The target is a bacterial repeat domain-containing protein from Myxococcia, possibly a single domain of it.

Target sequence: MTAALTLTATGRAGETVSSTPAGLSVPVGTTGSASFAVGTSITLRATNGRSVIWSGVCSSGGAKTPSCTFTLNAASSETANVQ

Starting antibody Fv, with VH and VL each numbered sequentially: VH: DVQLQESGPSLVKPSQTLSLTCSVTGDSISRGPWSWIRKFPGNRLEYMGFVASDGKAYYNPSLKSRISITRDTSKNQYYLDLNSVTTEDTATYYCANFNLEYWGQGTLVTVSA VL: DIVLTQSPATLSVTPGNSVSLSCRASQSIDDNLHWYQQKSHESPRLLIKYADELASGIPSRFSGSGSGTDFTLSINSVETEDFGMYFCQQDDDLPYTFGGGTKLEIK

Here is the predicted structure of the unmutated complex.
């Protein structure tokens, strides 16, 4: 089974948010979607070591962090506000 | 184009709750964090807090016990509630997107007996 | 809380001259420093983001510099529409804070 992860990147222009495992590479100002196997551990990270406010399926609790790791169990959405 | 507009009462009595609405057009409030800011007499600005895209809110610790920021995505609105107000809460209140690029026009709220 | 100290409090200038406004942070905030203009009866207007990036639609006579704790907003050849309040703002860490402002006024 697979599930879609939809990622919206906002904030600092010229930065990109990407996933490990590969599938998402979303420039700030855009939204992207990719499917992963259910149960996949996903790490999201911005370019240039930028800190991010992570909201949605993975939350940084209002803090700015360089990455966010979560398990994808269902169709999910995420917003990454890159700083 | 993103536009924000504050609405609510201009006069609130001490000890009551100040309640404001921010109406957003040109973007969905579910897509990003949204902020409240206020400006006191004498040109002092204070960042009050934000509501994130997942609906969780994060507040200035100075207001933590009194503030609530909520949203209604079906109306594309988010809200400020500030409890137990005093005359020191008299200020112009602004809503804005998270990175403070787009601001509402501001609404003056006076707290007076 | 991160304190932003703006100086001077008031700056008087004849149009056509250039000015610099200072903002100093109580701890390093890297480039997470933004500059706003606010005229009477208006909302704040973003001028400079991330210390030195000119915001969309802002005239090139505005520029910013600095990193860490010491930041400068420069206005080359001040125009009459530039008079008003200028605030710096940091979003490095919660609570986000503003400086006390510099009033730019006609000499």
């Amino acid at each position: 089974m697979t599930a879609a992860l939809t990622l919206t990147a906002t904030g600092r222009a010229g930065e990109t948010v990407s996933s490990t495992p590969a599938g998402l590479s979303v420039p700030v100002g855009t939204t992207g979607s990719a499917s992963f196997a259910v149960g996949t551990s996903i790490t999201l990270r911005a370019t240039n070591g930028r800190s991010v406010i992570w909201s949605g399926v993975c939350s940084s609790g209002g803090a700015k962090t360089p990455s966010c790791t979560f398990t994808l169990n269902a169709a999910s959405s995420e917003t990454a506000n890159v700083q | 184009d993103v536009q924000l507009q504050e609405s609510g009462p201009s006069l609130v009595k001490p000890s009551q709750t100040l309640s404001l609405t921010c109406s957003v057009t040109g973007d969905s409030i579910s897509r990003g964090p949204w902020s409240w800011i206020r400006k006191f007499p004498g040109n002092r600005l204070e960042y009050m807090g934000f509501v994130a895209s997942d609906g969780k809110a994060y507040y200035n610790p100075s207001l933590k016990s009194r503030i609530s920021i909520t949203r209604d995505t079906s109306k594309n609105q988010y809200y400020l509630d500030l409890n137990s107000v005093t005359t020191e809460d008299t200020a112009t209140y602004y809503c804005a997107n998270f990175n403070l690029e787009y601001w509402g026009q501001g609404t003056l709220v006076t707290v007076s007996a | 809380d991160i304190v932003l100290t703006q100086s001077p409090a008031t700056l008087s200038v004849t149009p056509g001259n250039s000015v610099s406004l200072s903002c100093r942070a109580s701890q390093s905030i890297d480039d997470n420093l933004h500059w706003y203009q606010q005229k009477s009866h208006e909302s704040p207007r973003l001028l400079i983001k991330y210390a030195d990036e000119l915001a969309s639609g802002i005239p090139s006579r505005f520029s910013g510099s600095g990193s860490g704790t010491d930041f400068t907003l420069s206005i080359n050849s001040v125009e009459t529409e530039d008079f008003g309040m200028y605030f710096c703002q940091q979003d490095d860490d919660l609570p986000y804070t503003f400086g006390g402002g510099t009033k730019l006024e006609i000499k």

All structures and outcomes here come from computed predictions, and no affinity has been measured.

Trial 1 makes the swap VL Y50E in CDR-L2, which is predicted to weaken binding greatly relative to the starting design, the initial reference. The tyrosine lies against target R12 and Q83, whereas the glutamate variant cannot be placed reliably. Although glutamate could pair with an arginine, the broad aromatic face seems to matter more here.

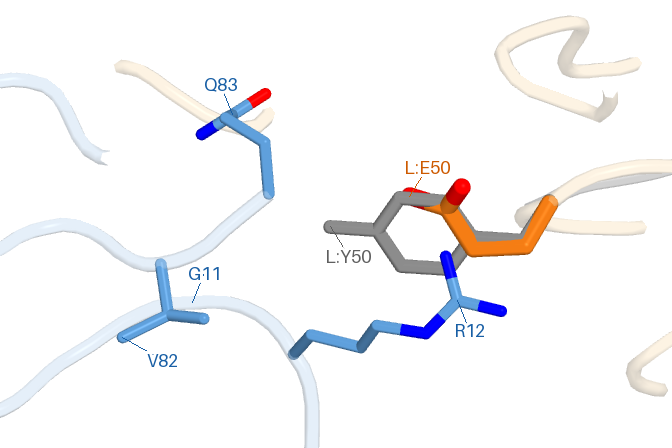
VL Y50E laid onto the earlier pose near target R12 and Q83, with the old side chain gray, the new one orange and target residues blue. These views use one predicted model apiece and draw its polar contacts as dashes; the text counts only contacts that most of the models share.

In trial 2, VH N99Y in CDR-H3 is expected to reduce affinity sharply. The asparagine only grazes target N81, and with tyrosine no dependable complex emerges. The site may lack room for a large ring.

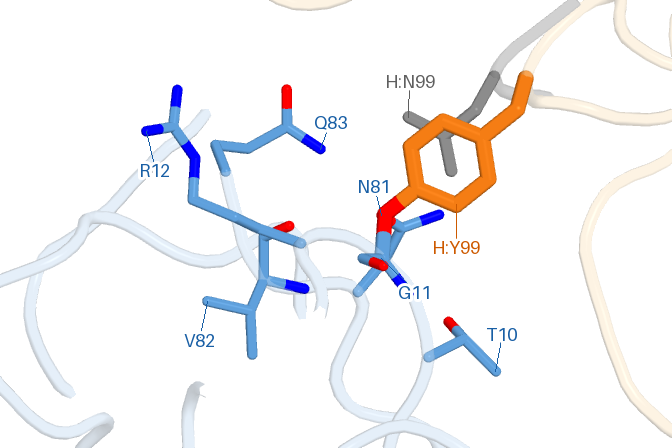
VH N99Y near target G11, R12 and N81.

VL D31G in CDR-L1, the swap of trial 3, is predicted to be highly damaging. The aspartate forms salt bridges with target R12 and R50, and the glycine variant has no well-defined pose. Removing the negative charge that complements both arginines is the likely cause, though glycine may also loosen the loop.

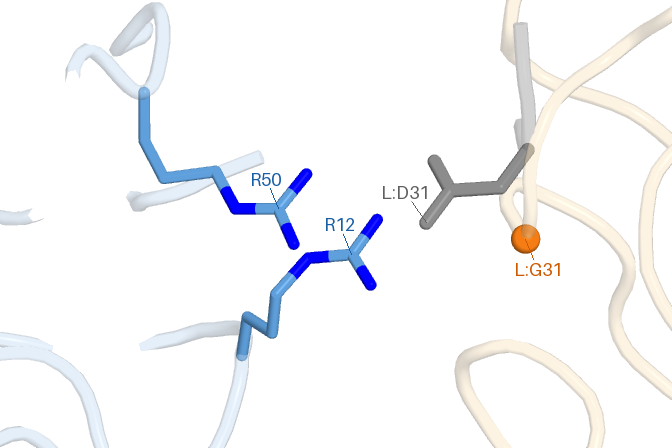
VL D31G with target R12 and R50.

Trial 4 tests VL Y50H, which is predicted to weaken binding. Histidine still rests on target R12, but its other partner is G11 rather than Q83. A smaller, more polar ring apparently preserves part of what tyrosine supplies, consistent with a milder penalty than glutamate incurs.

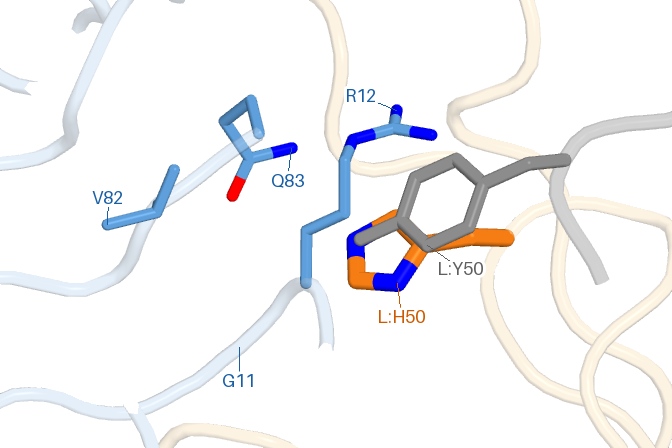
VL Y50H beside target G11, R12 and Q83.

Trial 5 introduces VL D91N in CDR-L3 and is predicted to be advantageous. The aspartate makes only marginal contact with target Q83, while asparagine hydrogen-bonds to it. The amide is similar in size, adds a donor and removes a charge, which probably suits this partner better. The variant becomes the reference.

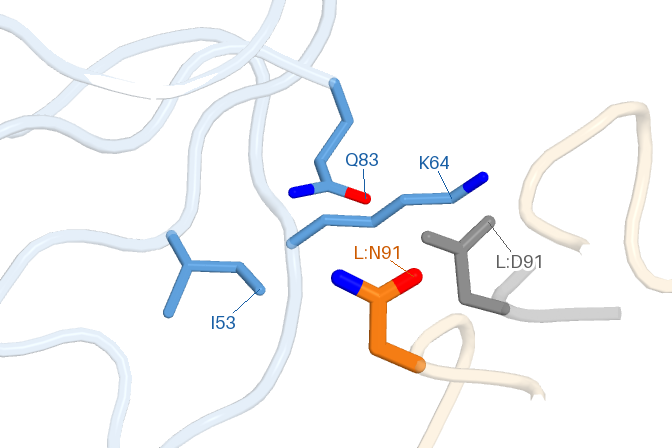
VL D91N with target I53, K64 and Q83.

In trial 6, the same exchange in CDR-H2, VH D54N, is expected to reduce affinity. Both side chains pack against target G56, and the variant adds hydrogen bonds to that residue's backbone from VH N54 and VH S53. These gains do not explain the decline, and they show that extra hydrogen bonds need not improve a design.

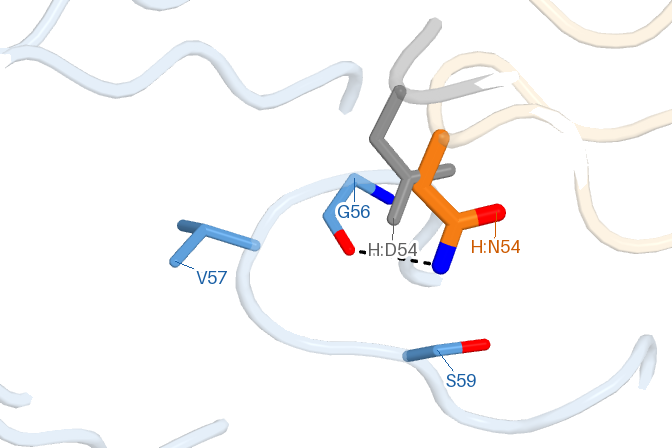
VH D54N near target G56, V57 and S59.

Trial 7, VL E53K in CDR-L2, is predicted to weaken binding severely. The glutamate has no persistent target contact, yet the lysine variant lacks a credible pose. Direct contacts offer no explanation, but a positive charge near target R12 could be repulsive.

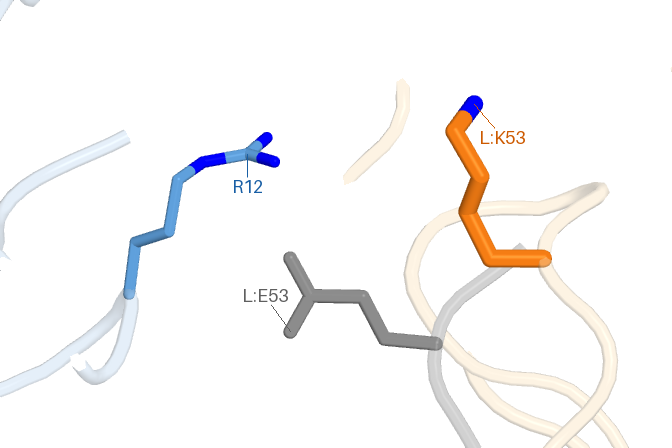
VL E53K with target R12.

With VH F98P in CDR-H3, trial 8 is expected to reduce affinity substantially. Phenylalanine covers the target strand residues I53 and N81, while proline maintains no contact. The hydrogen bond from VL Y96 to the backbone of target G62 also disappears, suggesting that lost packing or an altered loop unsettles the neighbouring interface.

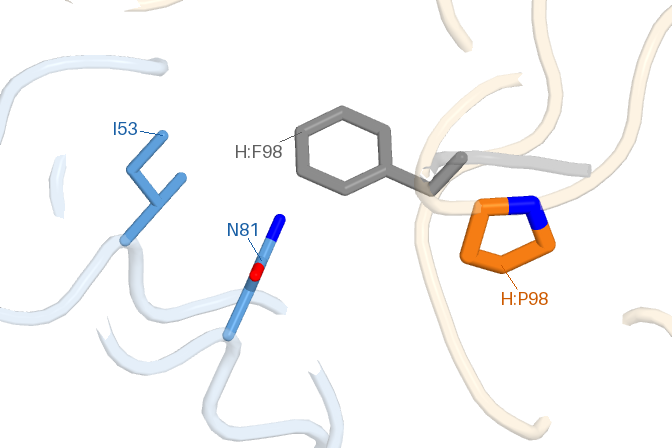
VH F98P with target I53 and N81.

Trial 9 places VH S53Y in CDR-H2, a swap predicted to be very damaging. The serine hydrogen-bonds to the backbone of target S55, and the tyrosine variant's placement is uncertain. Tyrosine also has a hydroxyl, but carries it on a long, rigid side chain that probably cannot fit so close to the strand.

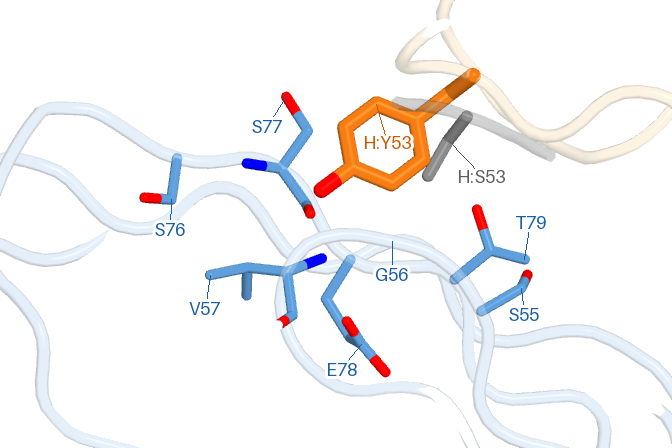
VH S53Y laid onto the earlier pose near target S55, G56 and T79.

For trial 10, VH P33H in CDR-H1 is predicted to weaken binding markedly. Proline sits against target T79, and histidine yields no trustworthy arrangement of the complex. One possibility is that the polar imidazole would be buried without suitable hydrogen-bond partners.

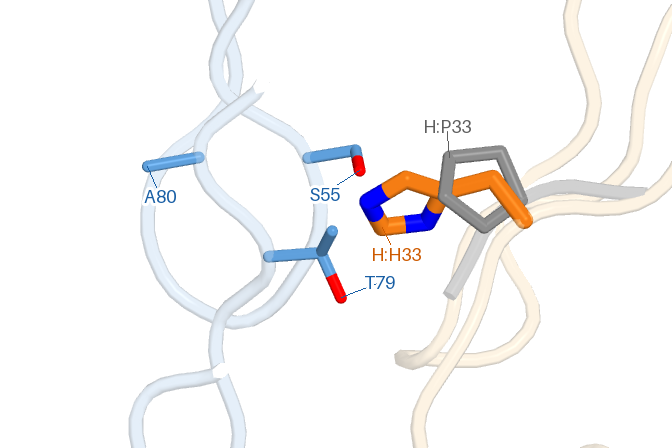
VH P33H laid onto the earlier pose near target S55, T79 and A80.

VL Y96R in CDR-L3, examined in trial 11, is expected to reduce affinity considerably. The tyrosine hydrogen-bonds to the backbone of target G62, whereas the arginine variant has no reliable pose. Arginine can donate hydrogen bonds too, but its charge and flexibility may be poor substitutes for a ring holding a hydroxyl in place.

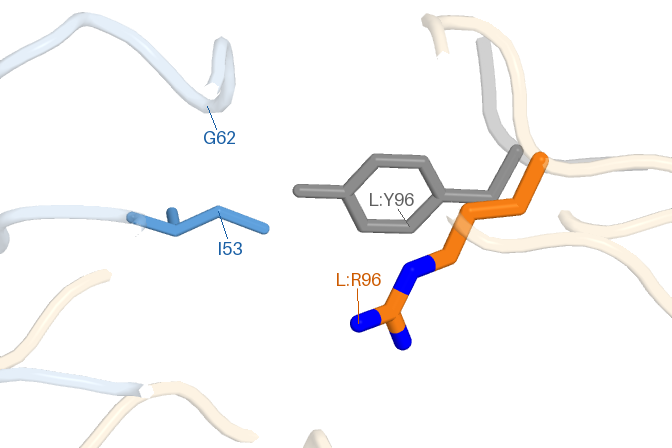
VL Y96R with target I53 and G62.

Trial 12 tries VH F98T and is predicted to be strongly damaging. With threonine replacing the ring that covers target I53 and N81, the binder is no longer placed with confidence. Like proline, this short side chain presumably offers too little surface to span the two strand residues.

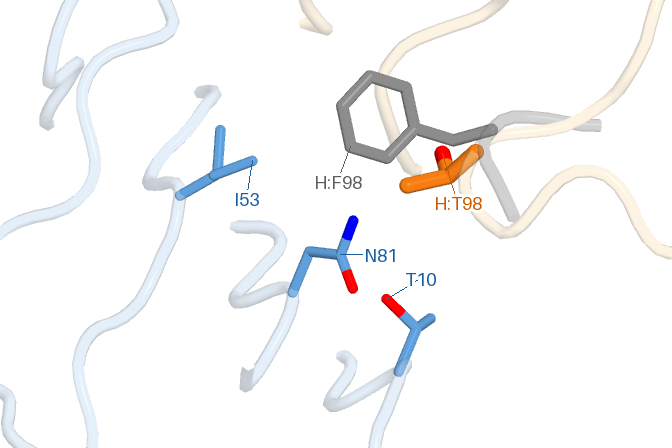
VH F98T near target T10, I53 and N81.

In trial 13, VH R31S in CDR-H1 is predicted to weaken binding. Both residues hydrogen-bond to target T79 through their own backbone, and the variant gains packing between VL Y96 and target G62. The contacts leave the decline unexplained, though the long arginine side chain may contribute something that serine cannot.

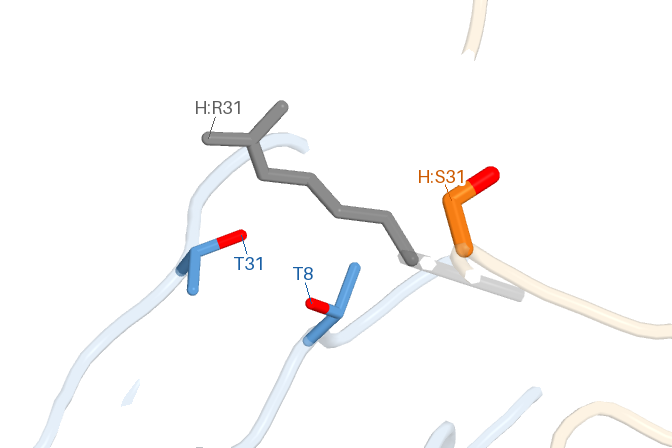
VH R31S with target T8 and T31.

Trial 14, VH N99L, is expected to reduce affinity. In the current reference the asparagine hydrogen-bonds to target N81, while leucine instead touches target G11. VH R31 gains a hydrogen bond to target T31, but VL N91 loses its bond to target Q83. Together with the tyrosine result, this suggests that a compact polar side chain suits the position.

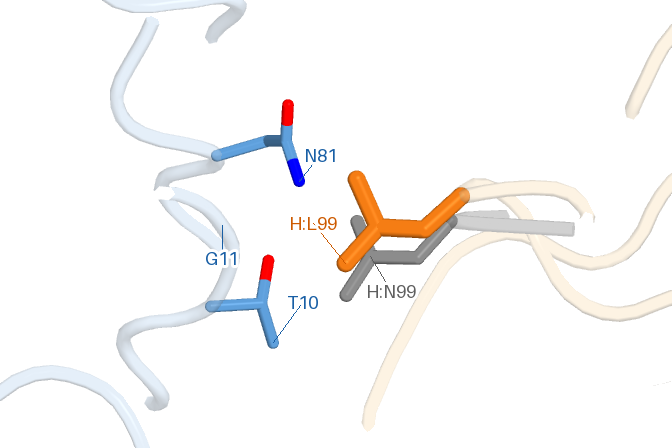
VH N99L near target T10, G11 and N81.

Trial 15 makes the swap VH F98R, which is predicted to weaken binding greatly. The packing on target I53 and N81 gives way to an unresolved pose. Arginine is large but charged, so the three replacements together point to a need for broad nonpolar surface, and size alone appears insufficient.

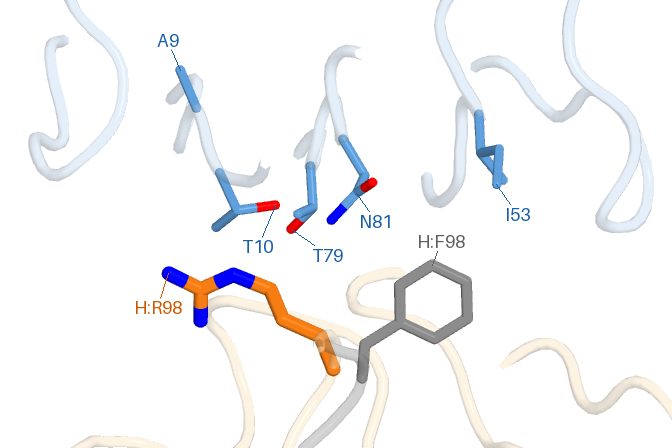
VH F98R laid onto the earlier pose near target I53, T79 and N81.

VH P33R, in trial 16, is predicted to be severely damaging. Proline's contact with target T79 is exchanged for a complex that cannot be modelled dependably. As with histidine, the difficulty may lie in pressing a polar group, here a charged one, against the target's strands.

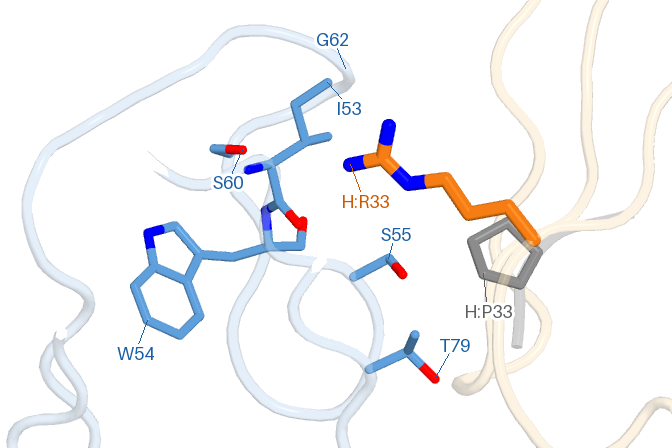
VH P33R laid onto the earlier pose near target I53, S55 and T79.

In trial 17, VL P95L in CDR-L3 is expected to reduce affinity. Neither residue holds a target contact, yet the pose moves. VH R31, F50 and S53 lose their interactions with target T79, G62 and S55, respectively, while VH S53, D54 and Y58 find new ones with target T8, S77 and S55. The proline probably acts indirectly, by shaping its loop.

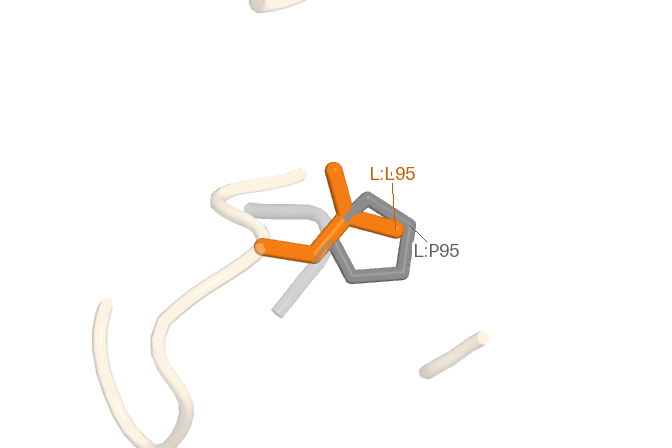
VL P95L with the old binder laid onto the new pose, where no target residue is close enough to be drawn.

Trial 18 introduces VH P33F, which is predicted to strengthen binding greatly. Where proline touches only target T79, phenylalanine spreads across target I53, S55, T79 and N81. VH S53 gains hydrogen bonds to target S55 and T79, and the backbone of VH D54 gains one to target S55. In exchange, VH F50 leaves target G62, and VH Y58 and N99 lose their hydrogen bonds to target S59 and N81. Given the histidine and arginine results, the benefit likely comes from a flat, nonpolar ring covering the strands and seating CDR-H2 against them. This variant becomes the reference.

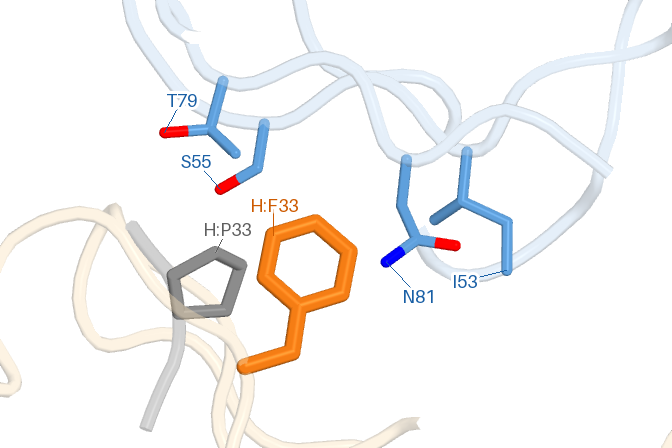
VH P33F with target I53, S55, T79 and N81.

The best design overall thus carries VL D91N and VH P33F. Its interface is modelled with confidence, and it is expected to bind much more strongly than the starting design.

Final sequence: VH: DVQLQESGPSLVKPSQTLSLTCSVTGDSISRGFWSWIRKFPGNRLEYMGFVASDGKAYYNPSLKSRISITRDTSKNQYYLDLNSVTTEDTATYYCANFNLEYWGQGTLVTVSA VL: DIVLTQSPATLSVTPGNSVSLSCRASQSIDDNLHWYQQKSHESPRLLIKYADELASGIPSRFSGSGSGTDFTLSINSVETEDFGMYFCQQNDDLPYTFGGGTKLEIK

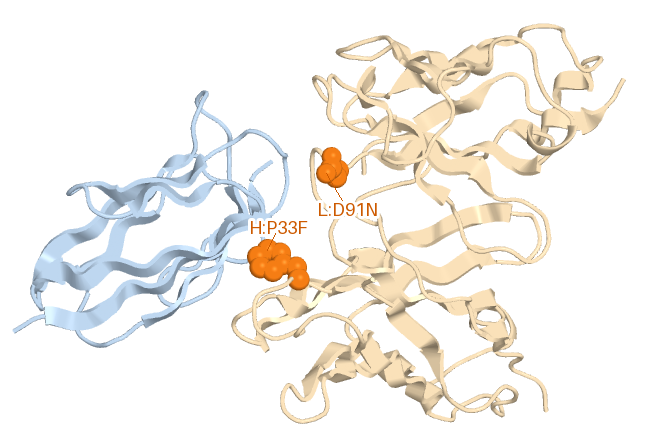
The final complex, with the target pale blue, the binder pale orange and the side chains that differ from the start as orange spheres.

For this target, the predictions favor nonpolar aromatic rings at VH 33 and VH 98, covering the strand surface formed by target I53, S55, T79 and N81. Beside them, they favor a small serine at VH 53 and aspartate at VH 54 for hydrogen bonding around target S55 and G56, and arginine at VH 31, which in the final model packs on target T8. Asparagine is preferred at VH 99 and VL 91, although their earlier hydrogen bonds are not prominent in that model.

Around target R12, the preferred arrangement is aspartate at VL 31, tyrosine at VL 50 and glutamate nearby at VL 53, with VL N32 adding a hydrogen bond. VH Y58 against target G61 and G62, and a salt bridge from VL D92 to target K64, complete the modelled interface, though these two positions and VL 32 remain untested. VL P95 and Y96 are best retained. The predictions disfavor polar or charged replacements at VH 33 and VH 98, bulky side chains at VH 53 and VH 99, and removal or reversal of the negative charges near target R12.